Designing a minibinder for an XRE-family helix-turn-helix domain

An arginine reaches out from a loop on our target, with a leucine and a lysine following it into a helix. The protein is an XRE-family helix-turn-helix DNA-binding transcriptional regulator from Promicromonospora thailandica, and our binder is a helical miniprotein of 94 residues.

Here is the target: MGMEQQTVGGETVTLAEYVDLKRRRRSLTWEQLATVVGVRYETLVEWRKENWGPIRLKQAVVLAKALDMDPRRFFEDAA

And here is the starting design: SKKTLDELVDEVFDEAMEDFDDVKDYLANYKSEKEIEEKRAILEKKLEKATREVVAEAKREGKSDDEIIEALEEELEKKLKQFFLAIMREVENQ

A model of the two together, with the target as the first chain:
Amino acid sequence: MGMEQQTVGGETVTLAEYVDLKRRRRSLTWEQLATVVGVRYETLVEWRKENWGPIRLKQAVVLAKALDMDPRRFFEDAA
Amino acid sequence: SKKTLDELVDEVFDEAMEDFDDVKDYLANYKSEKEIEEKRAILEKKLEKATREVVAEAKREGKSDDEIIEALEEELEKKLKQFFLAIMREVENQ
Repeated sequence: MGMEQQTVGGETVTLAEYVDLKRRRRSLTWEQLATVVGVRYETLVEWRKENWGPIRLKQAVVLAKALDMDPRRFFEDAA
Repeated sequence: SKKTLDELVDEVFDEAMEDFDDVKDYLANYKSEKEIEEKRAILEKKLEKATREVVAEAKREGKSDDEIIEALEEELEKKLKQFFLAIMREVENQ
């Protein structure tokens, strides 16, 4: 598996699942996250489909801060 | 009114430098203001070179202005991400 994995409660999750978990823990809708990052909701939907690959550096830093994540998670090498 | 390719290229370059400036607050957790400004100067030189190379190559390939700008946006974003990761590798090794 080439996707980055996270551990939550002793279970391994994909990056997409980890982001969703952090969002839900903070009681944020995807629309609210799109507003925080400064993008349209449809743009955020596109990022989710592409496993966050199109996210730009400035957006990743804002999103990671909102979710209490390390922004490097979005750019780590697959290896 | 229609912008020239040179004006569009300048805008893409300036936006990339502004994007770096937008993450300075995050970098300030790990680097002094002086160190961050030193990194910014290095980044600026790297992006200036990349801009010249991408635009020249795209013109040789006969790309339209829109295709050139898209290629430039993609390349400068890639370089920004690589530069950020390089800074953070320094932080990890300290």

Every structure is computed, as is every verdict on whether binding rises, falls or holds; nothing is measured. The binder presents helices 1 and 3 to the site. A script picks the mutations, and each variant is built on and compared with the best design so far, the reference. Mutated residues always belong to the binder.

1. We begin in helix 3 with glutamate 77 to aspartate and lysine 81 to tyrosine. Glu77 forms a salt bridge with target Arg56 and a hydrogen bond to the Leu57 backbone, while Lys81 bonds to the target's Ile55 backbone and rests against Arg56 and Phe75. The prediction is a worse binder. Asp77 keeps the bridge and Tyr81 meets target Leu57 and Phe75, but the backbone bonds disappear, as does binder Asp19's bridge to target Lys58. Any of these losses could matter.

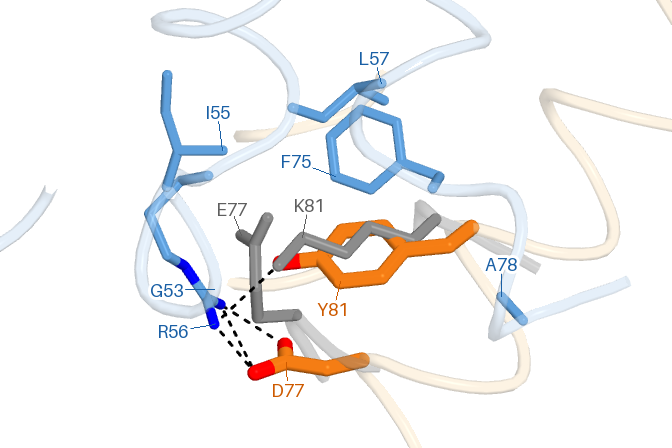
Lysine 81 to tyrosine and glutamate 77 to aspartate near target Ile55, Arg56, Leu57 and Phe75, with old side chains gray, new ones orange and target residues blue. Dashes in these pictures mark polar contacts in a single prediction; a bond that most other predictions lack is treated as absent in the text.

2. Next come tyrosine 26 to phenylalanine and glutamate 92 to aspartate. Tyr26 lies against target Val61 and Pro71, and Glu92 pairs with target Arg72. Modeling suggests that the binder retains about the same affinity, so the reference stays. Both replacements keep those contacts, which suggests that the hydroxyl and the longer acid are dispensable.

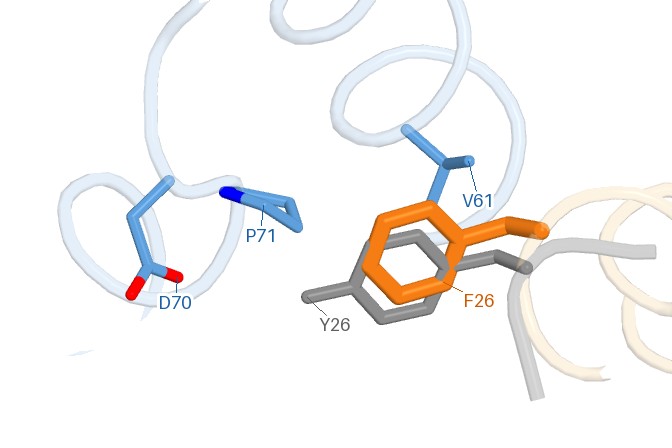
Tyrosine 26 to phenylalanine beside target Val61, Asp70 and Pro71.

3. Now take leucine 85 to proline and methionine 88 to phenylalanine. Both original residues touch target Arg72, and Leu85 also reaches Phe75. In this variant, the binder's predicted hold is weaker. Phe88 still meets Arg72, but Pro85 keeps only Phe75. Proline lacks the backbone hydrogen that a helix uses for bonding, making it a plausible culprit, though not an isolated one.

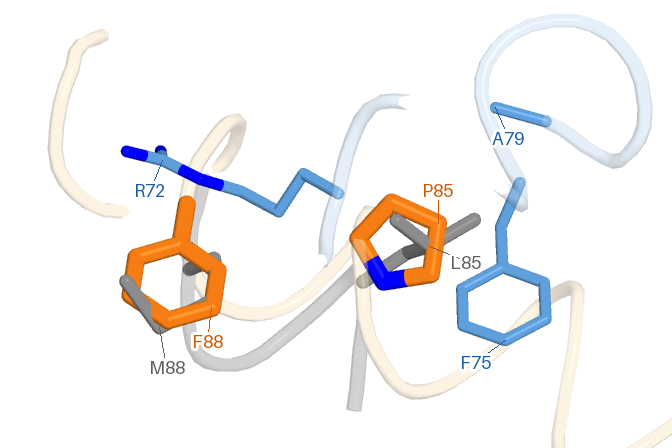
Leucine 85 to proline and methionine 88 to phenylalanine near target Arg72 and Phe75.

4. In helix 1, we try aspartate 19 to histidine and tyrosine 26 to leucine. Asp19 pairs with target Arg56 and Lys58, while Tyr26 covers target Val61 and Pro71. The computed effect on binding is strongly unfavorable. The variant cannot be placed reliably on the target, so we have no contacts to read. Removing an acid and an aromatic ring may loosen both footholds together.

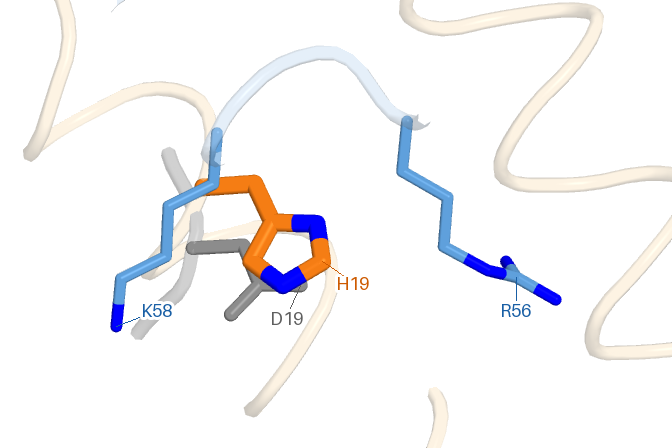
Aspartate 19 to histidine with target Arg56 and Lys58.

5. Consider isoleucine 36 to leucine and leucine 85 to asparagine. Ile36, in helix 2, makes no lasting contact with the target, and Leu85 leans on target Arg72 and Phase-neighboring Phe75. Predicted engagement improves, and this becomes the reference, carrying both mutations. Leu36 stays clear of the interface, and Asn85 touches the same residues as the leucine did. The contacts do not explain the gain.

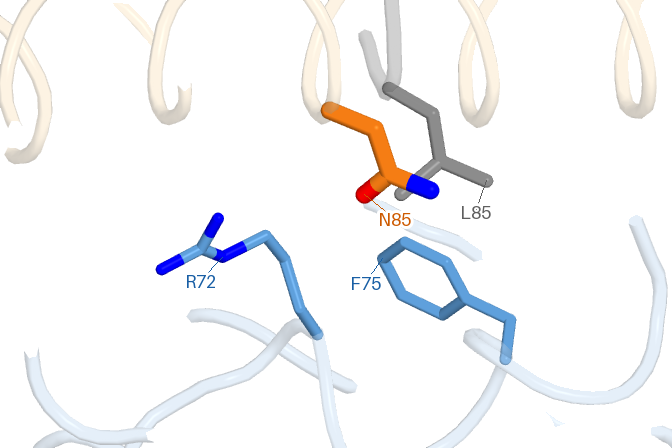
Leucine 85 to asparagine beside target Arg72 and Phe75.

6. We move to glutamate 15 to glutamine and glutamate 77 to aspartate. In this reference Glu15 just grazes target Lys58, while Glu77 engages target Arg56 and the Leu57 backbone. The pair is predicted to reduce affinity. Gln15 has no persistent partner, and Asp77 keeps Arg56 but misses the backbone. Binder Asp22 picks up a bridge to target Lys58, evidently without compensating. Aspartate, one carbon shorter than glutamate, may simply lack the reach.

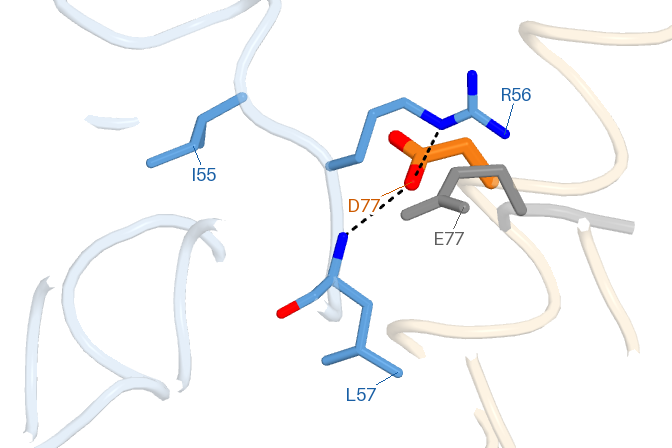
Glutamate 77 to aspartate near target Ile55, Arg56 and Leu57.

7. Here the mutations are glutamate 77 to arginine and leucine 80 to glycine. Glu77 holds target Arg56 and the Leu57 backbone, and Leu80 only brushes that leucine. We get a much worse binder, by prediction. Arg77 puts a positive charge beside target Arg56 and loses the backbone bond, while binder Asp19 lets go of target Lys58. Repulsion is a likely cause, and glycine may also destabilize the helix.

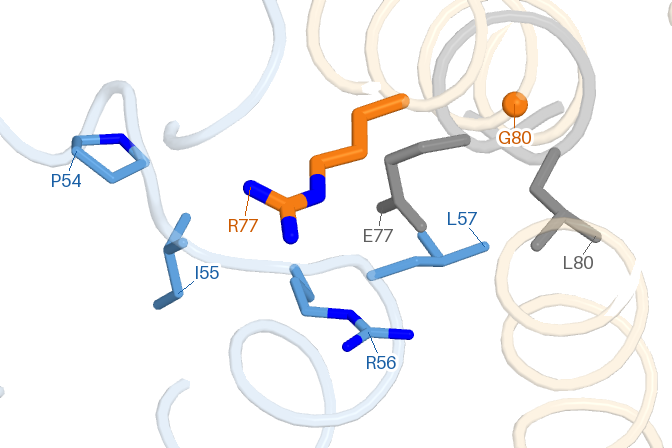
Glutamate 77 to arginine and leucine 80 to glycine near target Ile55, Arg56 and Leu57.

8. Back in helix 1, we have aspartate 19 to phenylalanine and tyrosine 26 to valine. These replace the acid facing target Arg56 and Lys58 and the ring over target Val61 and Pro71. Modeling suggests that the binder loses a great deal of affinity. No trustworthy bound arrangement emerges. As in variant 4, charge and ring vanish together, so we cannot divide the blame.

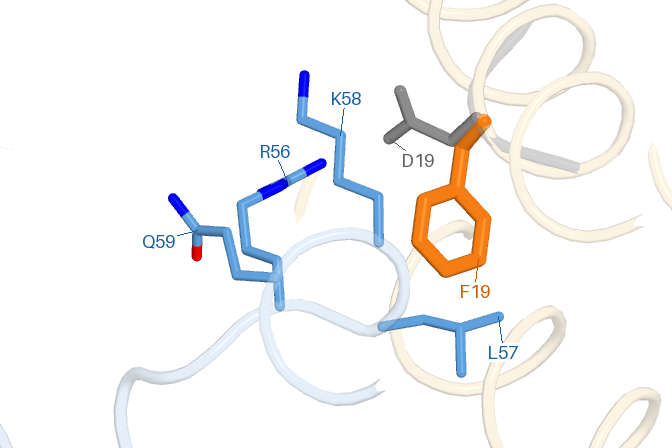
Aspartate 19 to phenylalanine, laid onto the reference's pose, near target Arg56, Leu57 and Lys58.

9. Now look at lysine 81 to tryptophan and glutamate 92 to aspartate. Lys81 bonds to the target's Ile55 backbone and touches Arg56 and Phe75. Glu92 pairs with target Arg72 but also sits near the like-charged Asp70. The modeled hold is stronger, and both mutations enter the new reference. Trp81 gives up the backbone bond but nestles among target Arg56, Leu57, Ala60, Pro71, Phe74 and Phe75, a largely nonpolar patch well suited to its broad ring. Asp92 keeps its bridge without crowding Asp70. Tryptophan probably contributes most, since Asp92 was part of the neutral variant 2, though on an earlier reference.

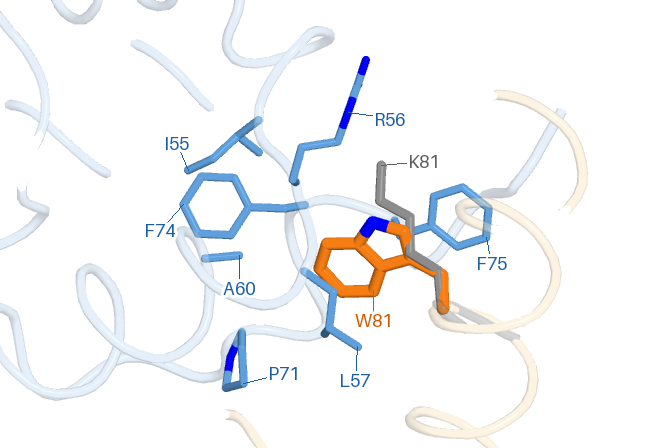
Lysine 81 to tryptophan among target Arg56, Leu57, Ala60, Pro71, Phe74 and Phe75.

10. Next are glutamate 73 to alanine and leucine 80 to alanine. Glu73 has no regular partner on the target, and Leu80 skims target Leu57. The computed effect is essentially nil, and the reference stands. Ala73 remains out of contact and Ala80 still skims Leu57. Apparently neither larger side chain is needed, and alanine sits comfortably in a helix.

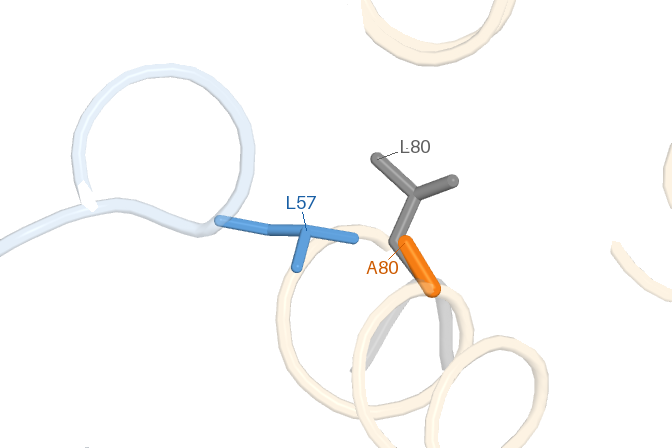
Leucine 80 to alanine beside target Leu57.

11. We turn to valine 23 to threonine and aspartate 92 to alanine. Val23 fits against target Leu57, Lys58 and Val61, and Asp92 pairs with target Arg72. Predicted engagement falls sharply. Thr23 loses Lys58 and brings a hydroxyl to a greasy surface, while Ala92 cannot form the salt bridge. Either change could be costly, and they may add up.

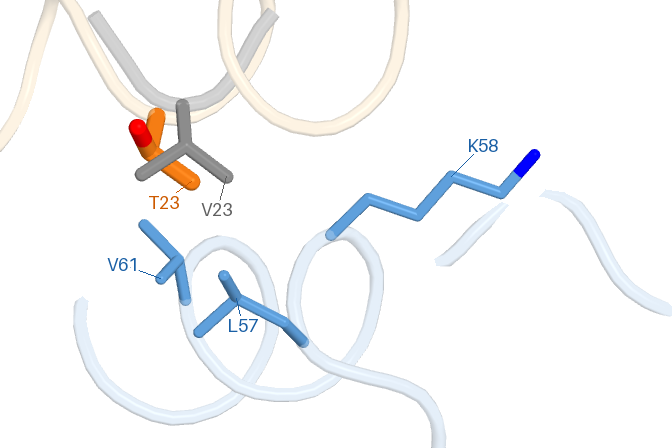
Valine 23 to threonine with target Leu57, Lys58 and Val61.

12. Take glutamate 74 to asparagine with leucine 80 to alanine. Binder Glu74 makes no sustained contact, and Leu80 lies at the fringe of target Leu57. The pair comes out roughly neutral for predicted affinity, so we keep the reference. The contacts are unchanged, supporting the idea that position 80 needs little bulk.

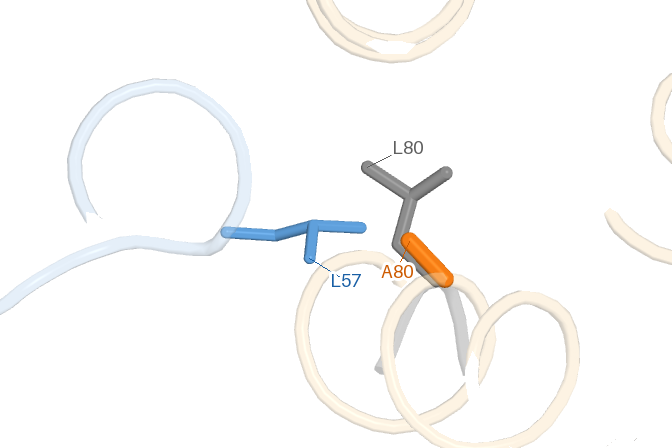
Leucine 80 to alanine next to target Leu57.

13. Now we try aspartate 19 to methionine and arginine 89 to isoleucine. Asp19 at this stage bridges to target Lys58, and Arg89 makes only glancing contact with target Arg72. The calculation gives a far worse binder. Met19 spreads over target Arg56, Leu57 and Lys58, while Ile89 remains marginal. Binder Asp22 takes up a bridge to Lys58, and Trp81 loses target Pro71. Added packing seems a poor substitute for the acid at 19, although Ile89 may share the blame.

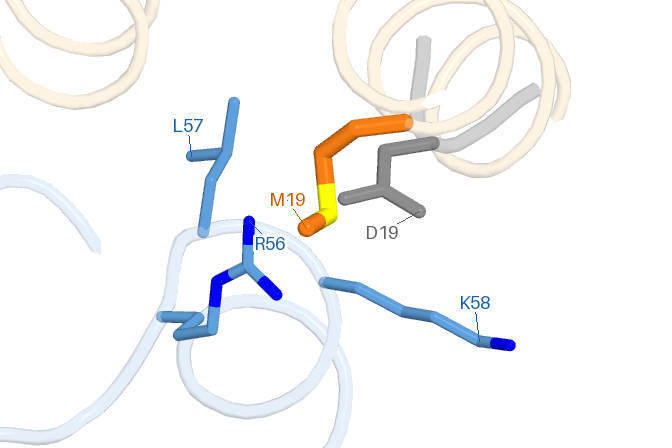
Aspartate 19 to methionine near target Arg56, Leu57 and Lys58.

14. Then come aspartate 19 to lysine and leucine 80 to valine. Asp19 pairs with target Lys58, and Leu80 lightly touches target Leu57. Modeling suggests a large loss of affinity, and it finds no dependable pose. A lysine facing the target's Arg56 and Lys58 would be repelled, and valine is a poorer helix former than leucine, so both may contribute.

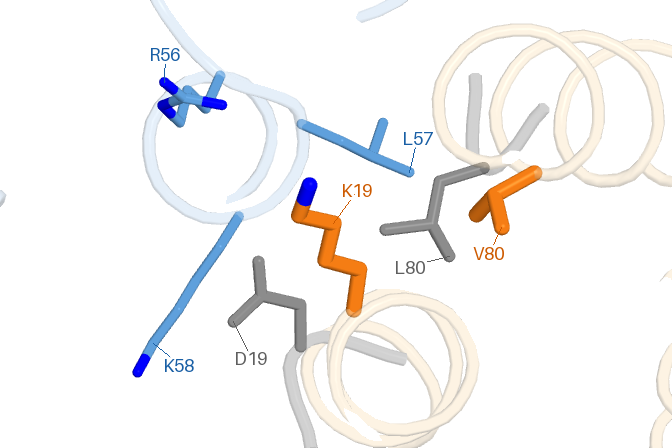
Aspartate 19 to lysine and leucine 80 to valine near target Arg56, Leu57 and Lys58.

15. Consider glutamate 77 to aspartate with leucine 80 to isoleucine. Glu77 now rests on target Arg56 and bonds to the Leu57 backbone, with Leu80 at the edge of the contact. The predicted hold is much weaker. Asp77 scarcely reaches either residue, and Ile80 stays peripheral. Every replacement at 77 has lost that backbone bond, which points to glutamate's reach, though a branched isoleucine may also strain the helix.

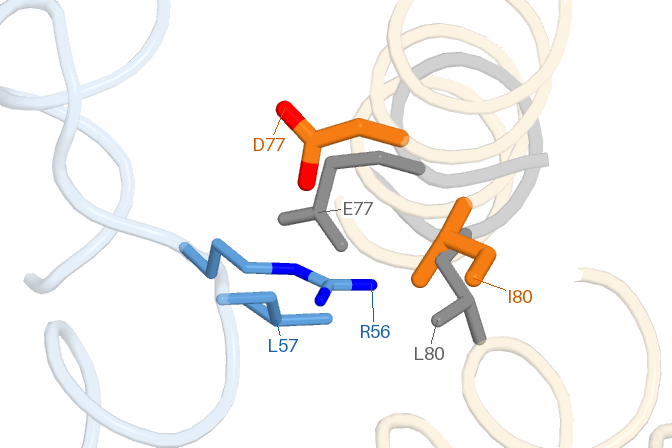
Glutamate 77 to aspartate and leucine 80 to isoleucine beside target Arg56 and Leu57.

16. Here we have tryptophan 81 to tyrosine and asparagine 85 to tryptophan. Trp81 covers the patch between target Leu57 and Phe75, and Asn85 touches target Arg72. The computed effect is strongly unfavorable. Tyr81 retains only Leu57 and Phe75, Trp85 meets Arg72 and Phe75, and binder Glu77 loses its grip on target Arg56 and the Leu57 backbone. The smaller ring probably fills the patch less well, and bulk at 85 may shift the helix.

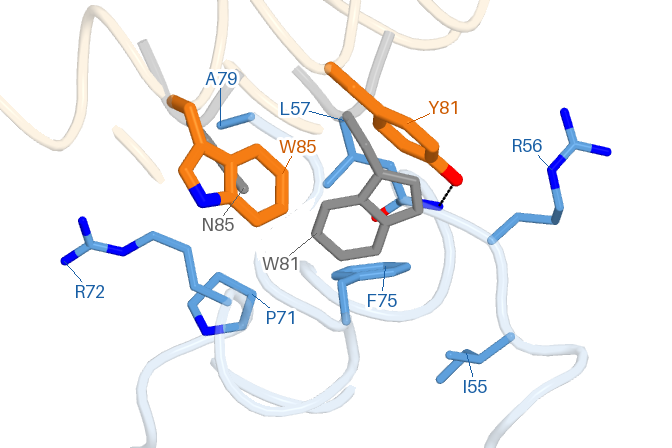
Tryptophan 81 to tyrosine and asparagine 85 to tryptophan near target Arg56, Leu57, Pro71, Arg72 and Phe75.

The best design overall is variant 9, which carries isoleucine 36 to leucine, lysine 81 to tryptophan, leucine 85 to asparagine and glutamate 92 to aspartate. It is predicted to bind far better than the start, with a confidently modeled interface.

Its sequence is: SKKTLDELVDEVFDEAMEDFDDVKDYLANYKSEKELEEKRAILEKKLEKATREVVAEAKREGKSDDEIIEALEEELEKKLWQFFNAIMREVDNQ

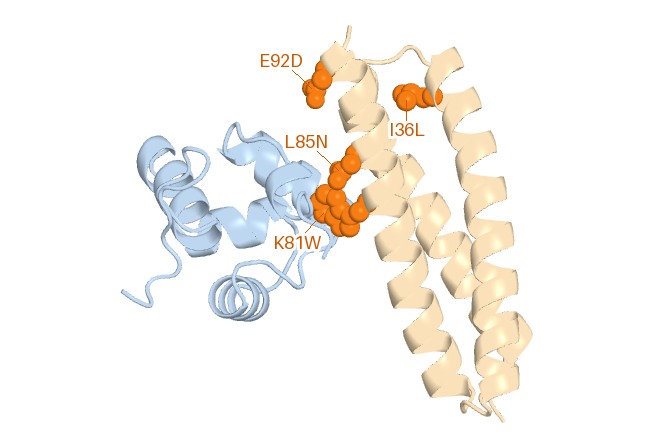
The whole final complex, with the target pale blue, the binder pale orange and side chains that differ from the start as orange spheres.

So what does this target want? Remembering that the mutations came in pairs, the predictions favor a nonpolar center edged with acids. At the center is tryptophan at binder position 81, against target Leu57, Ala60, Pro71, Phe74 and Phe75. Around it, the binder's Val23, Phe84 and a tyrosine or phenylalanine at 26 cover target Leu57, Val61 and Pro71. At the edges, the predictions favor aspartate at 19 for target Lys58, glutamate at 77 for target Arg56 and the Leu57 backbone, and either acid at 92 for target Arg72, which binder Asn85 and Met88 also touch. Binder positions 73, 74 and 80 appear to tolerate smaller residues, such as alanine at 80.

The predictions argue against removing or reversing those acids, shortening Glu77, making position 23 polar, losing the ring at 26, or trading Trp81 for tyrosine. They also suggest keeping proline, glycine and extra beta-branched residues out of the stretch of helix 3 that faces the target.